# Mutating a nanobody against peptidylglycine monooxygenase

The target is peptidylglycine monooxygenase from Rhabditida, possibly just one domain of it.

Target sequence: MFFPTIFLLSLSITYPCLAWFHFGHEDPQQKQQFLPEGVQSTDLRMPSVRIEKNDTYLCTAFPLDADEEHYIVSFEPLANQHQIHHMLLFGCEMPGSDEPAWDCGEMSSSNAGYSRSPVCASQPDIIYAWARGAPKLNLPKGVGFRVGGEANSQFLVLQVHYMHQMKGEDNSGVRLLHTEEPQPRMAGTLLLATDGRMAPKKTV

Starting nanobody: EVKLVESGGGLVQPGGSLRLSCAASGSLSRYEIVGWYRQTPGKQRDLVADIDAYGSTNYGDSVKGRFTISRDNTKNTVYLQMNSLKPEDTAVYYCYGRPYVSNNYWGQGTQVTVSS

Computed backbone of the complex, before any changes:
């Protein structure tokens, strides 16, 4: 008559992780931005524009700091999904206009209330493209898009393509996460699709 | 070459008013956000008020209804109007700014003392 031997494992286990669970009870809607150390956020938005014509392309420019080099690591669309077909973010040496917003469409007729000008005064560099329904874009770890400082682009220009006229004003744009910490790999216009992941998932 | 310079601090009686000014180098159009923090000895800086490029404002709970932030783009200056001052408002007041795609910048601070 043999009973199985019971191993008594008397281990004093301290679990400091239990206190960690209590720290996670913040309201998700009130969690604005928890950013990793050294990472900052910038919102690039249209300056309260009015859309009085279908198929409108508007641009606005943001000056970069020639003394500060930053690396963009994330792009988040801040867009009205019903009104906006796509957004493009360009690097320019000089913007095509000094107006707060301008019509930067190539094929559209003139838009009342906005002067027509190109995106850039010279060769534009495409930094980011978003199409309706796409989620935010996080670049791979160790990859950043270099802007400011000694970069050729001294301005960012946001282009928003509005499908339909709308009542009221719009402030759609792009949220950037960026760091001054140099990244081992630099993204470029042609390399963004090969070095970065685009999230192809559309809105359900 | 971001530079922020505060002025207008000083000694004031409870219930009095002060207006702080922050002169920014270059154009205010460079800043996504500009505003004011304050600090008492041994404590962290607390948000007093900020204002974005579109005029949207945010206030700390303890100053809401008493303080007003504004910006004057023609003078490249941000103002903090402080009314109904209390001894608890005694602090060093710092101007801060965030240019687009940049680090935050801080002024040197200006002392505000509300004597009881």

All structures and binding changes here are computed predictions, and none is confirmed by measurement.

## Trial 1

With glutamine in place of Val101, the interface is predicted to become far weaker. This CDR3 valine sits against the target's Thr42, Leu64, His70 and His178, and its backbone hydrogen bonds to Thr42. The variant has no reliable bound pose, possibly because a polar amide is costly to bury here. The starting design remains the current lead.

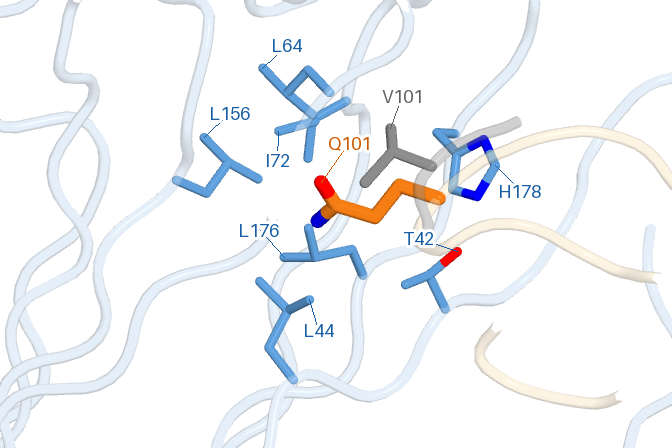
Glutamine (orange) in place of Val101 (gray), overlaid on the earlier pose, with target residues including Thr42, Leu64 and His178 in blue. The close-ups each come from a single predicted structure, whose polar contacts are dashed; the discussion ignores those that don't recur across predictions.

## Trial 2

Predicted affinity with lysine in place of Tyr100 is greatly reduced. The CDR3 tyrosine lies against the target's Thr42, Leu44 and Phe62, and the lysine variant cannot be placed with confidence. A flexible, charged chain is probably a poor substitute for a ring on this largely hydrophobic patch. Tyr100 stays.

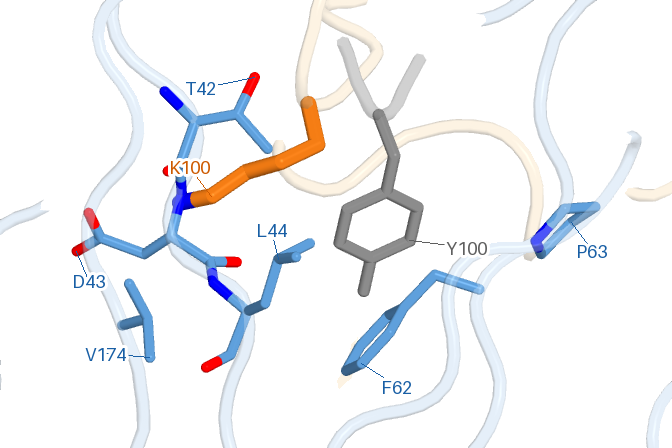
Lysine in place of Tyr100, overlaid on the earlier pose, with the target's Thr42, Leu44 and Phe62.

## Trial 3

Once aspartate is in place of Ser102, the binder is expected to grip far more loosely than the current lead. The CDR3 serine hydrogen bonds to the target's Glu68, whereas the variant finds no convincing pose. Extra bulk may be the trouble, perhaps compounded by putting one acid beside another. The mutation is dropped.

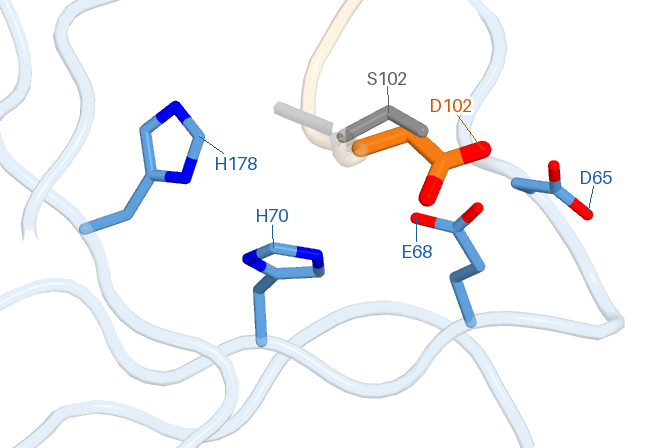
Aspartate in place of Ser102, overlaid on the earlier pose, with the target's Asp65, Glu68 and His70.

## Trial 4

The binder gets methionine in place of Val34, and the computed outcome is an improvement. Neither side chain at this CDR1 position keeps contact with the target, so the effect is presumably indirect. Elsewhere, the binder's Ile33, Tyr37 and Leu47 now meet the target's Pro28, Gln29 and Asp27, respectively. This variant becomes the current lead.

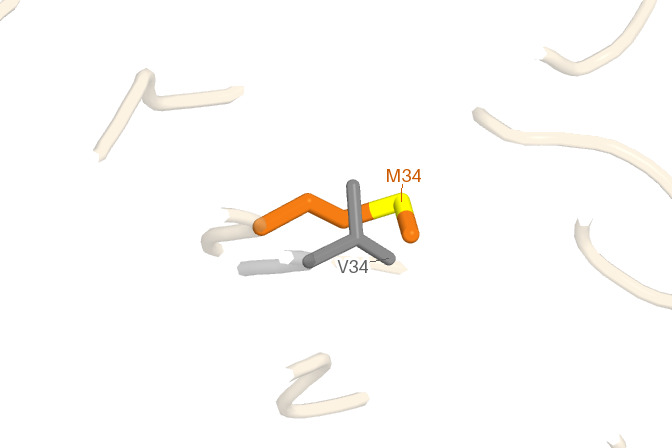
Methionine in place of Val34, with no target residue near enough to draw.

## Trial 5

With glutamine in place of Asp50, the modelled grip stays about the same. The CDR2 aspartate touches and hydrogen bonds to the target's His25, while glutamine makes no lasting contact. The pose shifts, and the binder's Leu47 leaves the target's Asp27, which suggests these contacts contribute little. Asp50 is retained.

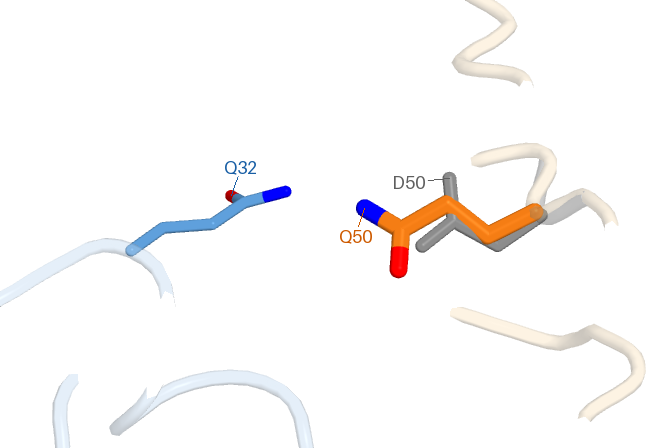
Glutamine in place of Asp50, with the old binder overlaid on the new pose and the target's Gln32 drawn.

## Trial 6

With serine in place of Tyr100 and glutamate in place of Tyr105, the predicted interface becomes much weaker. No dependable pose emerges. Serine removes the ring that covers the target's Leu44 and Phe62, and glutamate puts an acid where Tyr105 touches and hydrogen bonds to the target's Glu68. Either could be responsible, and neither is kept.

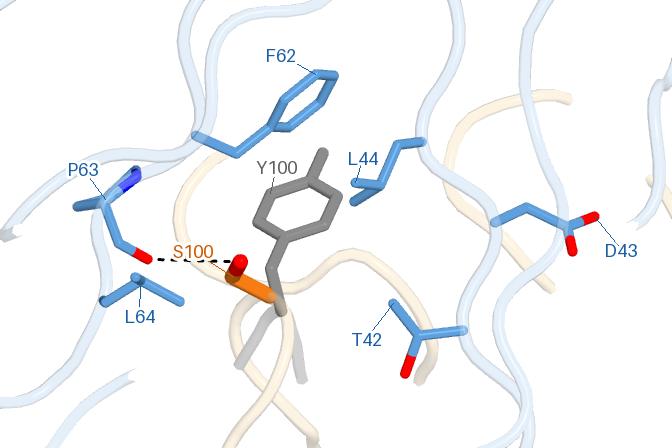
Serine in place of Tyr100, with the target's Thr42, Leu44 and Phe62.

## Trial 7

Computed affinity with lysine in place of Asn104 is improved. The CDR3 asparagine only grazes the target's Gln40, and lysine has no consistent partner, so direct contacts do not explain the gain.

The pose shifts, however. The binder's Tyr54 gains a hydrogen bond to the backbone of the target's Asp43, while the target's Asp65 picks up packing from the binder's Pro99 and a hydrogen bond from its Ser102. The contacts gained in trial 4 disappear. Lys104 joins Met34 in the current lead.

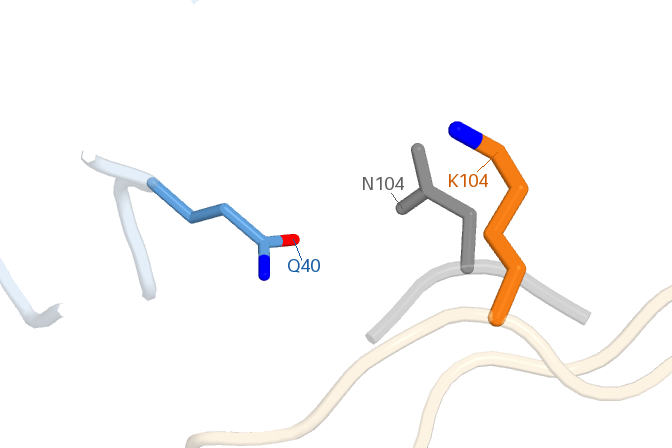
Lysine in place of Asn104, with the target's Gln40.

## Trial 8

Once serine is in place of Arg30 and tyrosine in place of Glu32, the binder is predicted to grip more tightly than the current lead. In CDR1, Ser30 rests on the target's Pro63, as arginine does. Glu32 forms a salt bridge with the target's Lys31 but sits near the like charge of its Asp43. Tyrosine gives up that bridge and packs against Asp43, preserving the hydrogen bond to its backbone and the contact with the target's Thr42.

The binder's Leu28, Tyr54 and Arg98 also gain packing against the target's Asp65, Asp43 and Gln40, respectively. Relief of charge repulsion is a plausible reason, but neither mutation is tested alone. Both carry forward.

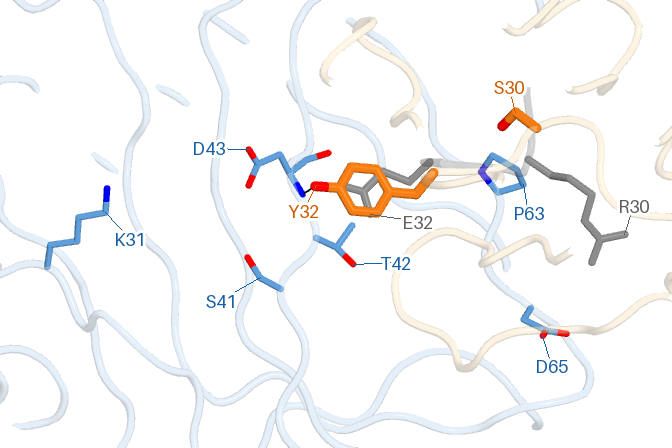
Tyrosine in place of Glu32 and serine in place of Arg30, with the target's Lys31, Thr42, Asp43 and Pro63.

## Trial 9

The mutation is arginine in place of Ser102, and the predicted outcome is a steep decline. Serine by now hydrogen bonds to the target's Asp65 and Glu68. Arginine forms salt bridges with both, yet the binder's Leu28 and Tyr105 lose their packing against Asp65. Since aspartate also fares badly, small size seems to matter more here than charge. Ser102 stays.

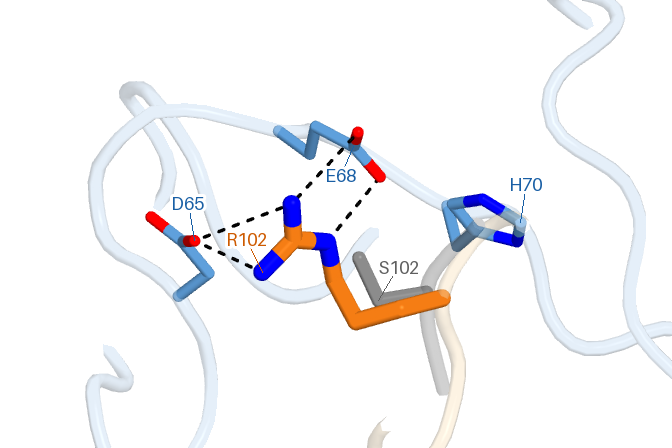
Arginine in place of Ser102, with the target's Asp65, Glu68 and His70.

## Trial 10

With valine in place of Tyr100 and phenylalanine in place of Tyr105, the modelled grip loosens sharply. The variant has no trustworthy pose. Valine may be too short to cover the target's Leu44 and Phe62, and phenylalanine lacks the hydroxyl for Tyr105's hydrogen bond, now made to the target's Asp65. The effects cannot be separated, and both tyrosines remain.

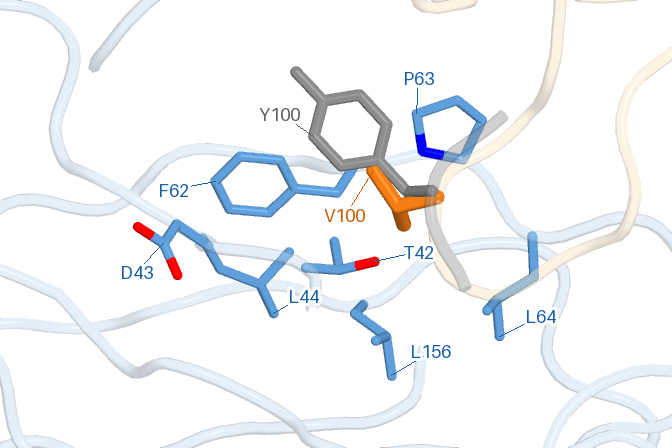
Valine in place of Tyr100, with the target's Thr42, Leu44 and Phe62.

## Trial 11

With tryptophan in place of Tyr100, the interface is expected to become far weaker. Where tyrosine settles against the target's Thr42, Leu44 and Phe62, tryptophan merely brushes its Pro63 in a shifted pose. The binder's Tyr54 stops packing against the target's Asp43, and its Arg98 loses the hydrogen bond to the target's His178. The larger ring apparently does not fit, so tyrosine is kept.

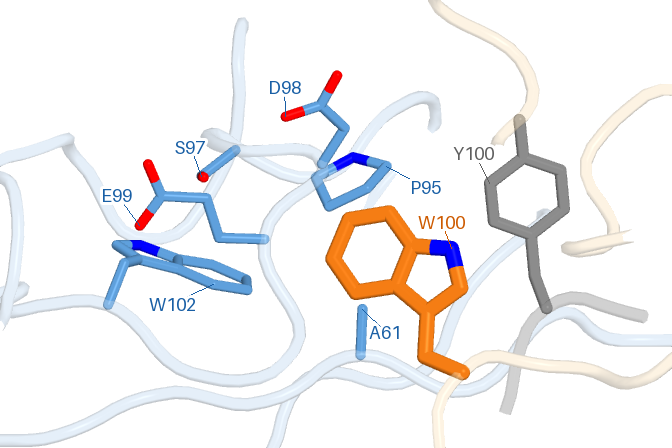
Tryptophan in place of Tyr100, with the old binder overlaid on the new pose and the target's Ala61, Pro95 and Trp102 drawn.

## Trial 12

Predicted affinity with histidine in place of Arg98 is severely reduced. This CDR3 arginine hydrogen bonds to the target's Gln40, Thr42 and His178 and to the backbone of its Ser41. Histidine, shorter and with fewer donors, probably cannot span that network, and its pose is uncertain. The current lead stands.

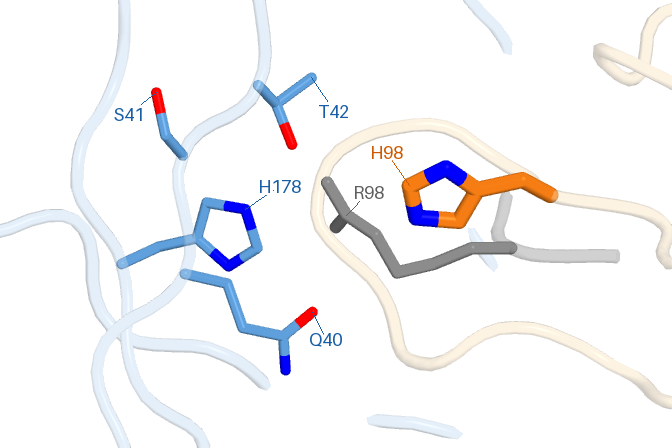
Histidine in place of Arg98, with the target's Gln40, Ser41, Thr42 and His178.

## Trial 13

Once serine is in place of Tyr32 and histidine in place of Tyr105, the computed grip is far looser than the current lead's. Ser32 hardly reaches the target's Thr42 and loses its hold on neighbouring Asp43. His105 hydrogen bonds to the target's Glu68 instead of Asp65. The packing that the binder's Leu28, Tyr54 and Arg98 gain in trial 8 also goes. Losing either tyrosine could explain the result, and both mutations are dropped.

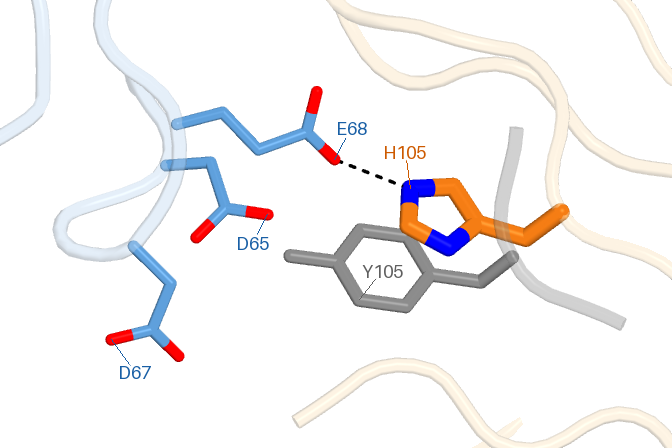
Histidine in place of Tyr105, with the target's Asp65, Asp67 and Glu68.

## Trial 14

The binder gets alanine in place of Pro99, and the modelled outcome is a large decline. Alanine actually makes fuller contact with the target's Asp65 than proline does, and new contacts include a backbone hydrogen bond between the binder's Tyr100 and the target's Pro63. But the binder's Tyr32 lets go of the target's Thr42 and Asp43 backbone. Proline's rigid ring may hold CDR3 in a shape that suits the wider interface, and it stays.

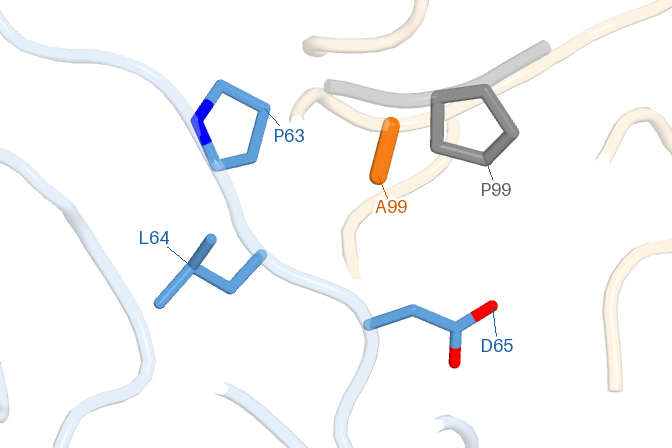
Alanine in place of Pro99, with the target's Pro63, Leu64 and Asp65.

## Trial 15

With isoleucine in place of Val101, the predicted grip neither tightens nor loosens appreciably. Isoleucine still touches the target's Thr42, His70 and His178, and trades its Leu64 for Val147 and Leu176. The binder's Arg98 loses its hydrogen bond to the target's His178. The pocket seems to accept a slightly larger hydrophobic group without rewarding it, and Val101 remains.

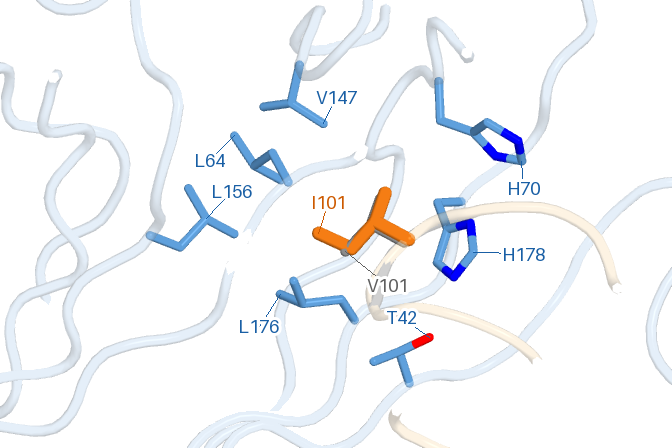
Isoleucine in place of Val101, with the target's Leu64, His70, Val147 and Leu176.

## Trial 16

With asparagine in place of Ser102 and leucine in place of Asn103, the computed interface becomes much weaker. Asn103 hydrogen bonds to the target's Gln40, Glu180 and, through its own backbone, Glu68, whereas leucine only skims the target's Asp65 and Glu68. Asn102 bonds to the backbones of those same two acids.

The pose shifts, and despite new contacts elsewhere, the binder's Leu28 and Tyr32 lose interactions. Crowding at 102 or lost polar bonds at 103 could be the cause. Neither mutation is kept.

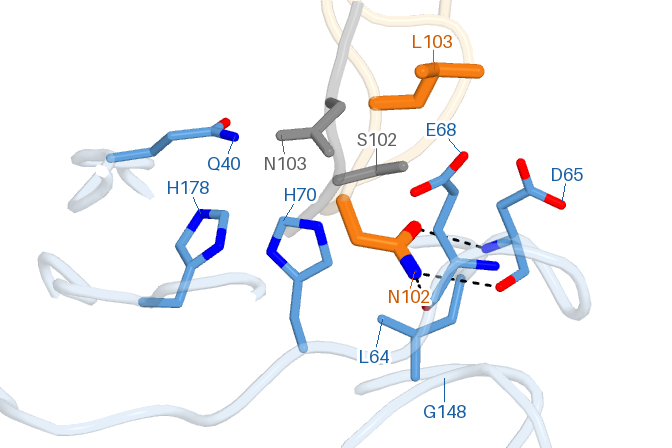
Asparagine in place of Ser102 and leucine in place of Asn103, with the target's Gln40, Asp65, Glu68 and His70.

## The best design

The trial 8 design is the best overall, carrying Ser30, Tyr32, Met34 and Lys104. It is predicted to bind far better than the start, with a confidently modelled interface.

Final sequence: EVKLVESGGGLVQPGGSLRLSCAASGSLSSYYIMGWYRQTPGKQRDLVADIDAYGSTNYGDSVKGRFTISRDNTKNTVYLQMNSLKPEDTAVYYCYGRPYVSNKYWGQGTQVTVSS

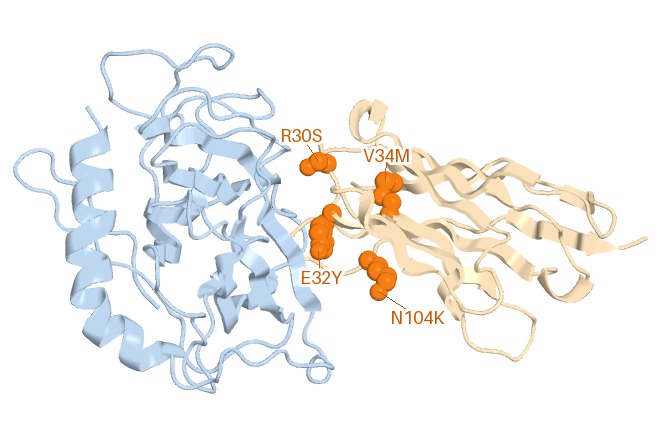
The final complex, with the target pale blue, the binder pale orange and side chains that differ from the start as orange spheres.

## What this target wants

The predictions favor an interface carried by the binder's CDR3. They prefer a long hydrogen bond donor at Arg98, rigidity at Pro99, Tyr100 on the target's Leu44 and Phe62, and valine or isoleucine at 101. Facing the target's acidic Asp65 and Glu68, they favor small, neutral Ser102. The binder's Asn103 and Tyr105 add hydrogen bonds that look worth preserving, though neither is mutated alone.

The predicted gains come from around that core: Met34 and Lys104, which seem to act indirectly, and the pairing of Ser30 with Tyr32. In the resulting model, the binder's Tyr32 and Tyr54 both lie against the target's Asp43 and bond to its backbone.

The predictions argue against a charged or oversized residue at binder position 100, a polar one at 101, a shorter one at 98, a more flexible one at 99, and added bulk at 102, even when it brings salt bridges.